Biochemist: Which surface does this antibody Fv cover on its target, the cyclophilin TM1367-like domain-containing protein from a Rhodospirillaceae bacterium?

The target sequence is MSVVVISIDEVIIRVQTLDTRTAMSIMAACPIESTAIKWGEEIYFSTLVLVPREEDSKSIVERGEVAYWPEGKAIAIGFGPTPISREGEIRLASPCNIWGHALDDVGALGAGENGDRVVVQLMTLEHGM

The starting Fv is VH: EVQLVQSGAEVKKPGESLRISCKGSGYTFTNHIVEWVRQMPGKGLEWMGDIDPRDSTINYSPSFQGHVTISADKSISTAYLQWSSLKASDTAMYYCARGHPQLRNVFDYWGQGTLVTVSS VL: DIVMTQTPLSLPVTPGEPASISCKSSQSLLSDDGDFVLVTWYLQKPGQSPQLLIYWDEFRESGVPDRFSGSGSGTDFTLKISRVEAEDVGVYYCQNVLEAPYTFGQGTKLEIK

Predicted starting complex, target first:
Amino acid sequence: MSVVVISIDEVIIRVQTLDTRTAMSIMAACPIESTAIKWGEEIYFSTLVLVPREEDSKSIVERGEVAYWPEGKAIAIGFGPTPISREGEIRLASPCNIWGHALDDVGALGAGENGDRVVVQLMTLEHGM
Amino acid sequence: EVQLVQSGAEVKKPGESLRISCKGSGYTFTNHIVEWVRQMPGKGLEWMGDIDPRDSTINYSPSFQGHVTISADKSISTAYLQWSSLKASDTAMYYCARGHPQLRNVFDYWGQGTLVTVSS
Amino acid sequence: DIVMTQTPLSLPVTPGEPASISCKSSQSLLSDDGDFVLVTWYLQKPGQSPQLLIYWDEFRESGVPDRFSGSGSGTDFTLKISRVEAEDVGVYYCQNVLEAPYTFGQGTKLEIK
Repeated sequence: MSVVVISIDEVIIRVQTLDTRTAMSIMAACPIESTAIKWGEEIYFSTLVLVPREEDSKSIVERGEVAYWPEGKAIAIGFGPTPISREGEIRLASPCNIWGHALDDVGALGAGENGDRVVVQLMTLEHGM
Repeated sequence: EVQLVQSGAEVKKPGESLRISCKGSGYTFTNHIVEWVRQMPGKGLEWMGDIDPRDSTINYSPSFQGHVTISADKSISTAYLQWSSLKASDTAMYYCARGHPQLRNVFDYWGQGTLVTVSS
Repeated sequence: DIVMTQTPLSLPVTPGEPASISCKSSQSLLSDDGDFVLVTWYLQKPGQSPQLLIYWDEFRESGVPDRFSGSGSGTDFTLKISRVEAEDVGVYYCQNVLEAPYTFGQGTKLEIK
């Protein structure tokens, strides 16, 4: 079990990783630095991570799921409706690989803005988790 | 505010060269593909091609391949459309437009247009 | 190339009445996952640049009045205006946004009669 910390300006979202190729590739690429883009109630940011689409990829996500968008090479977090959402759904622009679950309330990402600095880091377990 | 500002109208003779420009402001230029659209007098819209200013990847409509050159200078947030030898049939309004970064091929903001008139 | 065919090409309307514009594609515009219909609608008002109205068949661009709506299948698409206002005059274009070349329909000129 691993925890990845996503910082978007002053907002901190801890992510408990799944046991997927996408999660392993993201952990191996840490630290990642990027800039945020907001799209409705979604924050996403580009990476250098290259992972193909996984069989269980999906575009309609549950609150707290943390995604990777293969075509954009980007990590994406939907926290509410996007401009293409239908009633009650959190809908990303295309099917994405789910690689983790947020341990913190992703609603805090509502304070995020285009251009906010992003840092993605592994959290070490040596600090008494 | 998002703006695409195009260079001014041009009056040219057949055989002359021309480069027109489209300057983006109020957004991160390299996050958006720049699209070019022709509208001949009294006619509809025709997609000409586009450029990704991050890596200069260019796609041309088959109807325009070899007839125009699309380029960009990301250091000044500007895209270009260029002819080496204009023809009278190039007389048209030329628009640039901005592609949405996530919505596949949706043109969310348009320039004001550049009227190019080619006559003897 | 995907051919986009609009009907009618000219649409005179009385203010306050509904209007409907049809667009057909020569190929399906369903996305690979089947979730979206990749047709987009623009309005070009007289003397102006085109402006985005409806993207991906059914989604209204920010600031577009809710009297505009889009619907469609893989090859048949409709733009509806529930109550036409004087400011709605202009030429309406559908566009294939599935694959290049991103072809437009011929345009439908909406006029007040």

Structural biologist: The heavy chain covers an aromatic patch of target W39, Y44 and W69, and the light chain covers a loop carrying target I84, R86 and R91. Numbering is sequential along each chain, not an antibody scheme. All structures and outcomes here are computed predictions, untested by experiment. Each variant is compared with the reference, the best design so far.

Biochemist: How does light-chain D35->Q/Y55->R fare against the starting design?

Structural biologist: It is predicted to fare far worse. In the reference, light-chain D35 forms a salt bridge with target R91, while framework Y55 lies against target I84 and hydrogen-bonds to the P83 backbone. The variant cannot be placed reliably. Losing an acid and adding a base may suit this arginine-bearing loop poorly.

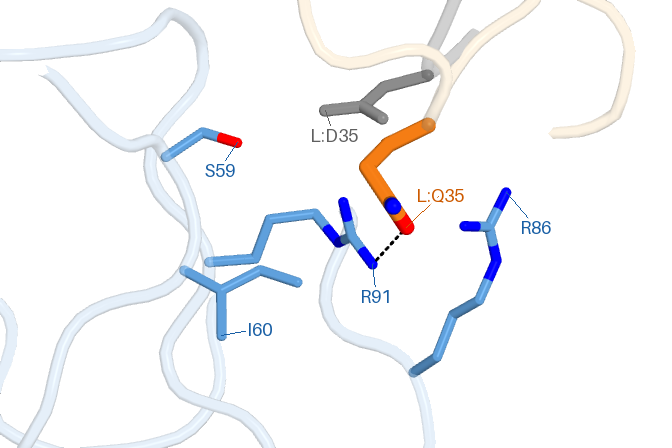
Light-chain D35->Q, with the old side chain gray, the new one orange, and target S59, I60, R86 and R91 blue. Here and below, any dashes link polar atoms that lie close in one sampled model; some don't hold up in repeat predictions, and the text doesn't count them.

Biochemist: Would light-chain F36->W/Y55->I/F59->Q hold the target more firmly?

Structural biologist: No, far less firmly in the prediction. All three original rings gather around target I84, and the variant has no dependable binding position. Reshaping that hydrophobic cluster may be the cost, though no single replacement can be blamed.

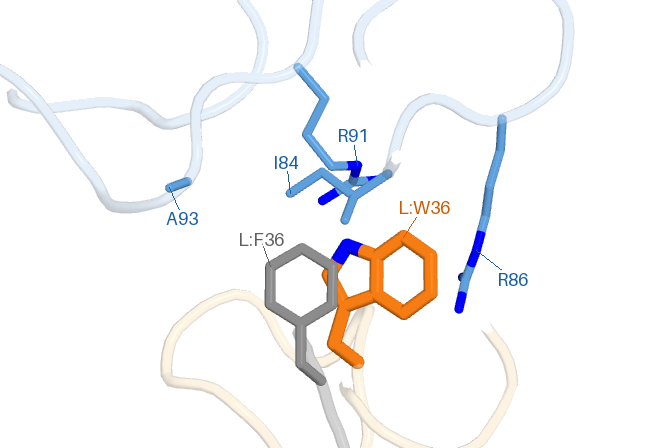
Light-chain F36->W beside target I84, R86, R91 and A93.

Biochemist: What's the likely effect of light-chain W56->M/F59->K?

Structural biologist: Likely no real change in predicted binding, so the reference stays. In CDR-L2, methionine keeps the tryptophan's contact with target I84, whereas lysine only grazes it. Light-chain E58 loses its salt bridge to target R86, but new contacts elsewhere, including heavy-chain D55 with target K73, may compensate.

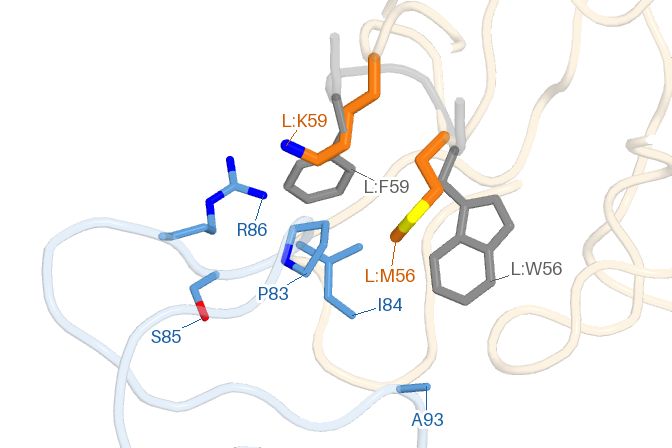
Light-chain W56->M/F59->K near target P83, I84, R86 and A93.

Biochemist: Does heavy-chain L103->T with light-chain Y55->N/F59->L give better affinity?

Structural biologist: No, far poorer predicted affinity. Heavy-chain L103 normally rests on target W39, and both light-chain rings on target I84. No convincing complex emerges, perhaps because smaller side chains weaken both hydrophobic patches together.

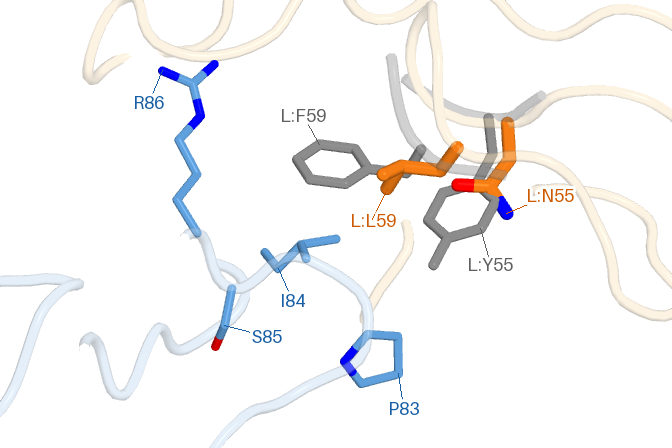
Light-chain Y55->N/F59->L along target P83, I84, S85 and R86.

Biochemist: How does heavy-chain L103->Q with light-chain Y55->R fare?

Structural biologist: Far worse, by the prediction. Polar side chains replace the leucine on target W39 and the tyrosine on target I84. They plausibly cover those greasy surfaces poorly, but the variant's placement is too uncertain to tell.

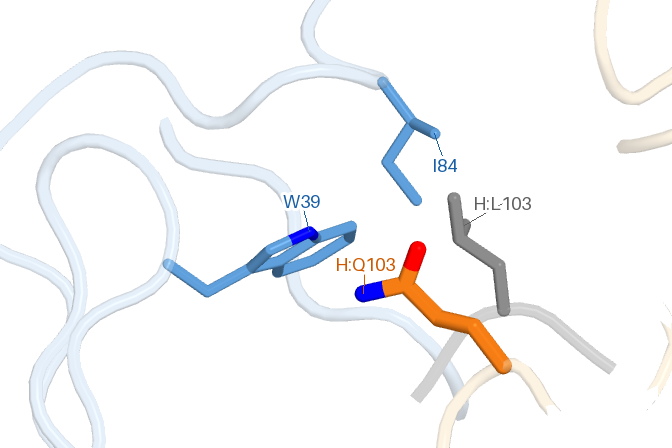
Heavy-chain L103->Q, laid onto the reference pose, near target W39 and I84.

Biochemist: Would light-chain F36->Y/Y55->F/F59->L grip more firmly?

Structural biologist: No, the modelled grip is weaker. These conservative replacements add a hydroxyl where light-chain F36 meets target I84 and R91, remove the one that bonds to target P83, and take a ring away from I84. Without a trustworthy pose, their effects remain unclear.

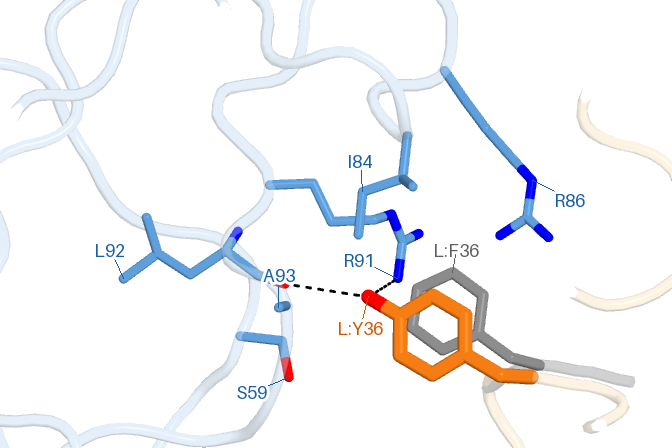
Light-chain F36->Y among target I84, R86, R91 and A93.

Biochemist: What should we expect from light-chain D35->G/Y55->F?

Structural biologist: No real change in computed binding. Glycine keeps the backbone hydrogen bond to target R86, and phenylalanine still covers target I84. The salt bridge to R91 and the hydrogen bond to P83 disappear, so both seem dispensable here.

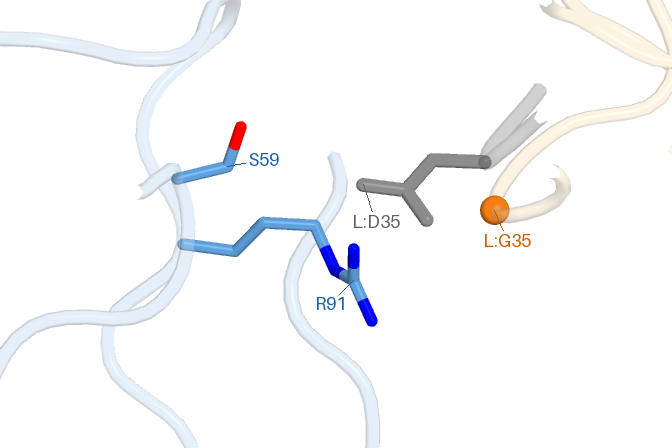
Light-chain D35->G near target S59 and R91.

Biochemist: Does heavy-chain R54->F/Q102->I/N105->G improve affinity?

Structural biologist: Yes, predicted affinity is far better, and this becomes the reference. In CDR-H2, R54 has no steady partner, whereas F54 lies against target S46, T47 and L48. In CDR-H3, I102 keeps target W39 and Y44 but gives up the glutamine's contacts with W69 and A93 and its hydrogen bond to E42. Position 105 makes no steady contact either way.

Heavy-chain T28, N31 and D55 also pick up target T35, I37 and K73, respectively. Better hydrophobic packing may explain the gain, but I cannot credit any one replacement.

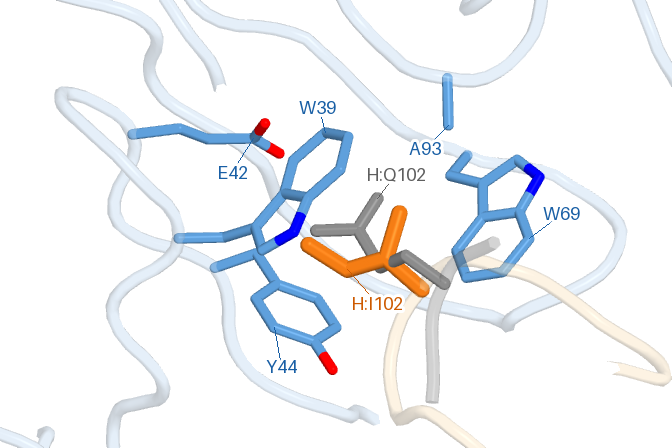
Heavy-chain Q102->I among target W39, E42, Y44, W69 and A93.

Biochemist: How does heavy-chain I102->S with light-chain Y55->F/W56->D fare against this reference?

Structural biologist: It is predicted to fare far worse. Serine offers little of the isoleucine's bulk to target W39 and Y44, and aspartate puts a charge where tryptophan covers target I84 and A93. Either could explain why no reliable complex appears. Light-chain Y55 only brushes the target in this reference.

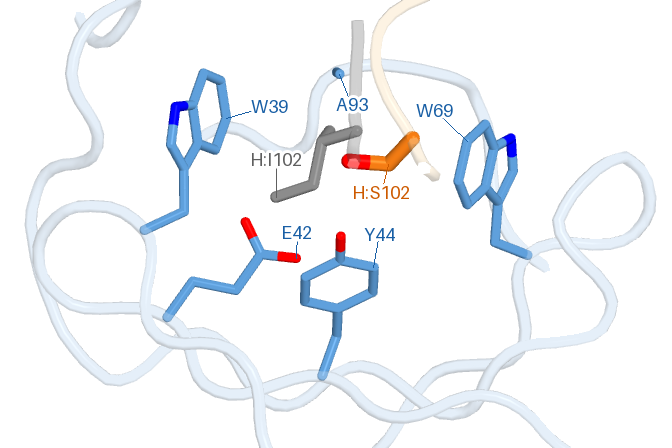
Heavy-chain I102->S, laid onto the reference pose, near target W39, Y44 and W69.

Biochemist: Would heavy-chain P101->G/R104->G hold on more firmly?

Structural biologist: No, about as firmly as before in the prediction. G101 loses the proline's packing against target I37 and Y44 but keeps its backbone hydrogen bond to Y44. G104 loses the arginine's contacts with target W69 and E71. Neither original side chain appears essential.

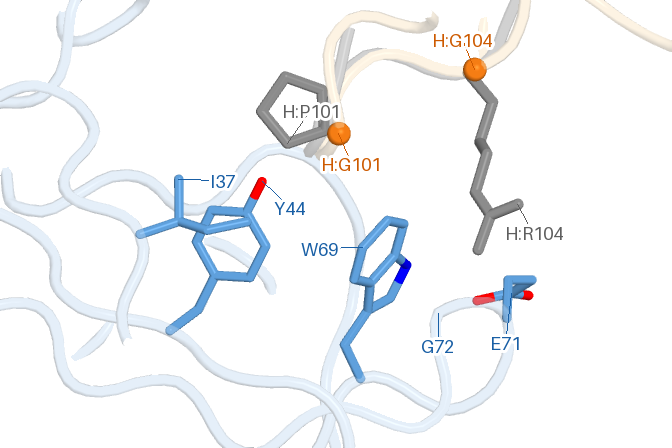
Heavy-chain P101->G/R104->G near target I37, Y44, W69 and E71.

Biochemist: What's the likely effect of heavy-chain R104->S with light-chain D35->N/F36->P?

Structural biologist: A large loss in predicted binding, with no settled pose. Glycine is tolerated at the first two positions, so suspicion falls on light-chain F36, whose ring touches target I84, R86 and R91. Proline removes that ring and could distort CDR-L1.

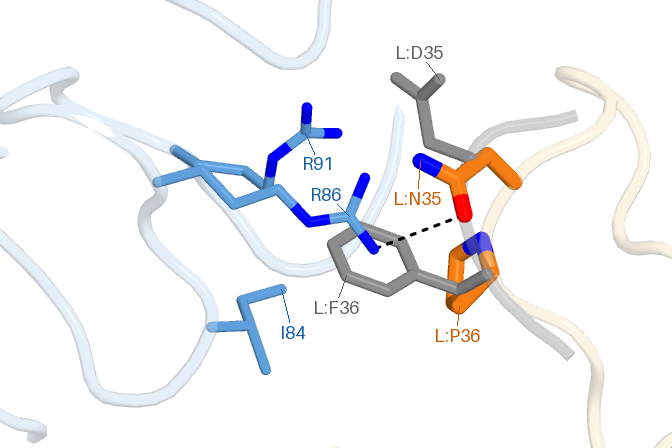
Light-chain D35->N/F36->P beside target I84, R86 and R91.

Biochemist: Does heavy-chain T28->H/D55->V with light-chain Y55->V give better affinity?

Structural biologist: No, far poorer computed affinity. Heavy-chain residue 28 shifts from target T35 to G115, and neither valine makes steady contact. Losing the salt bridge to target K73, or the light-chain ring, may outweigh new hydrogen bonds to target T35 and S59.

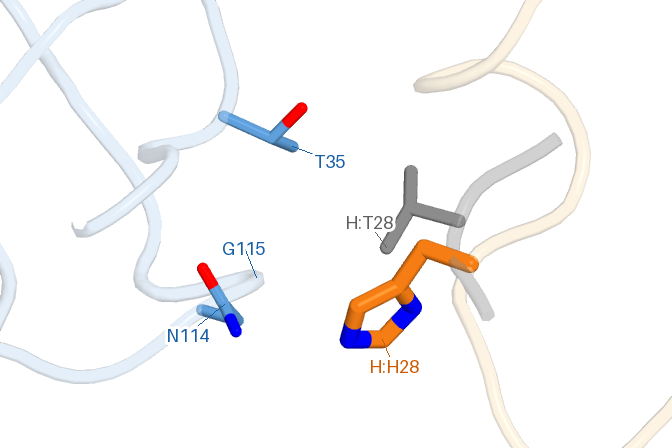
Heavy-chain T28->H near target T35, N114 and G115.

Biochemist: How does heavy-chain N31->S/D55->E/H100->K fare?

Structural biologist: Far worse in the prediction. Serine still touches target I37, and glutamate still pairs with target K73. Lysine lies on target W39 without the histidine's hydrogen bond. Heavy-chain P101 and R104 also lose their hydrogen bonds to target Y44 and E71, suggesting that CDR-H3 shifts.

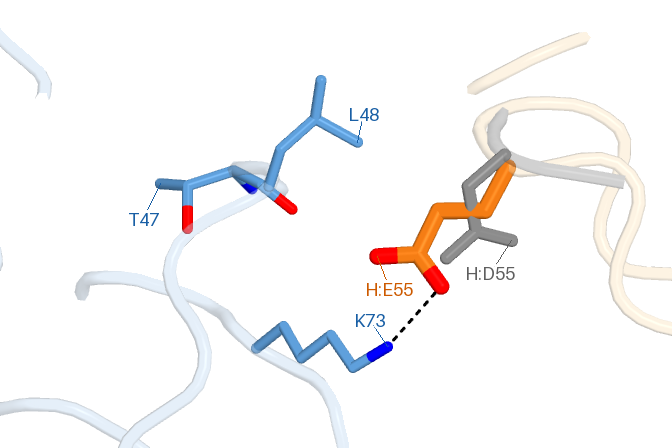
Heavy-chain D55->E beside target T47, L48 and K73.

Biochemist: Would heavy-chain H100->T with light-chain F59->Y bind more firmly?

Structural biologist: No, it is expected to bind far less firmly. Tyrosine preserves the contact with target I84, but threonine loses target W39. The same neighbouring hydrogen bonds to Y44 and E71 vanish again, so heavy-chain H100 may help seat CDR-H3, although it is never replaced alone.

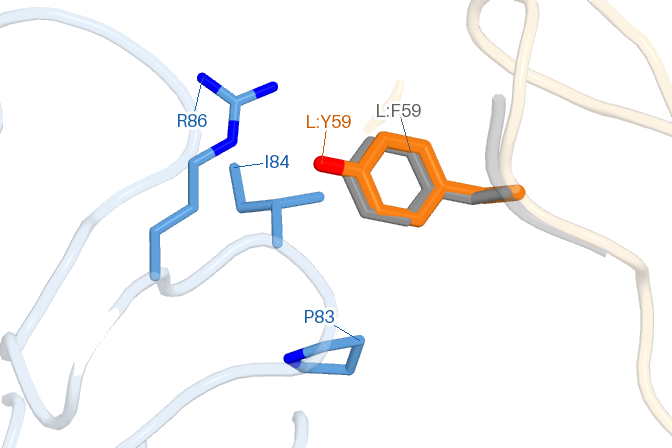
Light-chain F59->Y beside target P83, I84 and R86.

Biochemist: What is heavy-chain T28->S/P101->S likely to do?

Structural biologist: Predicted binding hardly changes. S28 only skims target T35, while S101 retains the contact with target I37 and the backbone hydrogen bond to Y44. Heavy-chain N31 gains hydrogen bonds to target T35 and A36, perhaps offsetting the lighter packing.

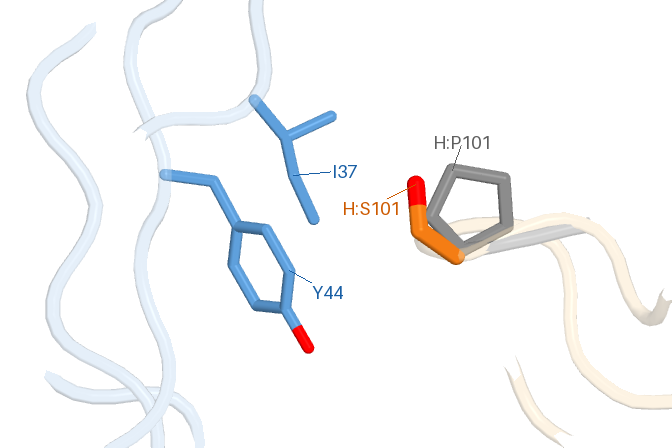
Heavy-chain P101->S beside target I37 and Y44.

Biochemist: Does heavy-chain F54->H with light-chain D35->K/F36->L raise affinity?

Structural biologist: No, modelled affinity is far poorer. Histidine is more polar than the ring covering target S46 to L48, lysine replaces the acid facing target R91, and leucine offers target I84 less surface. Each could hurt, but the pose is too doubtful to show new contacts.

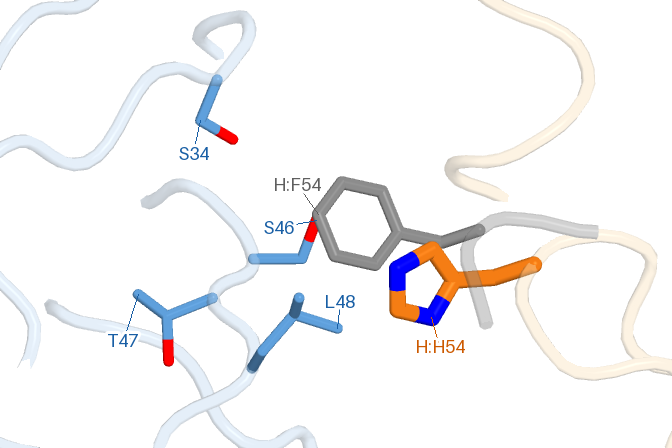
Heavy-chain F54->H near target S34, S46, T47 and L48.

Biochemist: How does heavy-chain T28->V/R104->F fare?

Structural biologist: It is predicted to fare better, and becomes the reference. Valine keeps the threonine's contact with target T35. Phenylalanine gives up the arginine's hydrogen bond to the target E71 backbone and rests against W69 and E71. Nonpolar packing may suit these sites, though the two contributions cannot be separated.

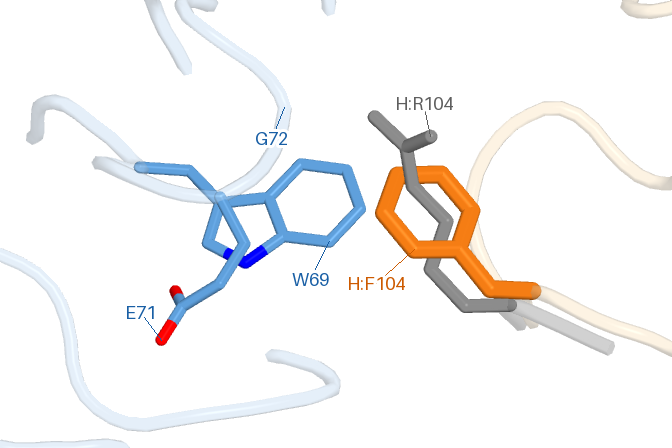
Heavy-chain R104->F beside target W69, E71 and G72.

Biochemist: Which design is best overall?

Structural biologist: The one carrying heavy-chain T28->V/R54->F/Q102->I/R104->F/N105->G, with the light chain unchanged. It is predicted to bind far better than the start, and its interface is modelled with confidence.

Its sequence is VH: EVQLVQSGAEVKKPGESLRISCKGSGYVFTNHIVEWVRQMPGKGLEWMGDIDPFDSTINYSPSFQGHVTISADKSISTAYLQWSSLKASDTAMYYCARGHPILFGVFDYWGQGTLVTVSS VL: DIVMTQTPLSLPVTPGEPASISCKSSQSLLSDDGDFVLVTWYLQKPGQSPQLLIYWDEFRESGVPDRFSGSGSGTDFTLKISRVEAEDVGVYYCQNVLEAPYTFGQGTKLEIK

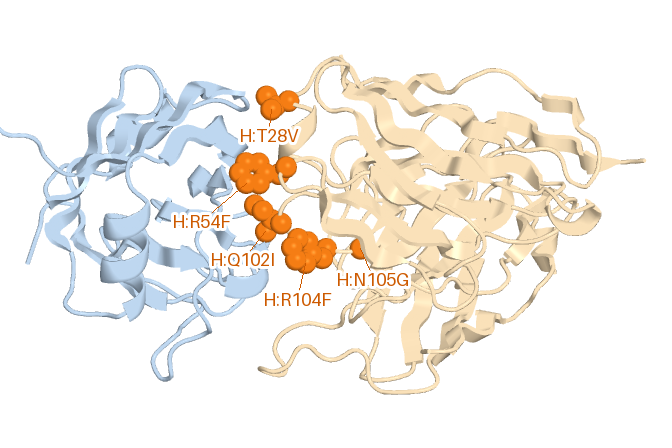
The final complex, with the target pale blue, the binder pale orange and the side chains that differ from the start as orange spheres.

Biochemist: So what does this target want from a binder?

Structural biologist: The predictions favor hydrophobic heavy-chain side chains: V28 on target T35, F54 on target S46 to L48, and I102, L103 and F104 across the aromatic patch. They also favor keeping heavy-chain H100 against target W39 and an acid at heavy-chain 55 facing target K73. Heavy-chain 101 tolerates small residues that preserve its backbone hydrogen bond.

Around target I84, they favor phenylalanine at light-chain 36, an aromatic ring at 55 and a large hydrophobic residue at 56, while the light-chain salt bridges look negotiable. Although these lessons come from combined replacements, the predictions argue against replacing heavy-chain H100 or light-chain F36, putting polar residues at heavy-chain 102 or 103, adding positive charge at light-chain 35 or 55, or placing an acid at light-chain 56.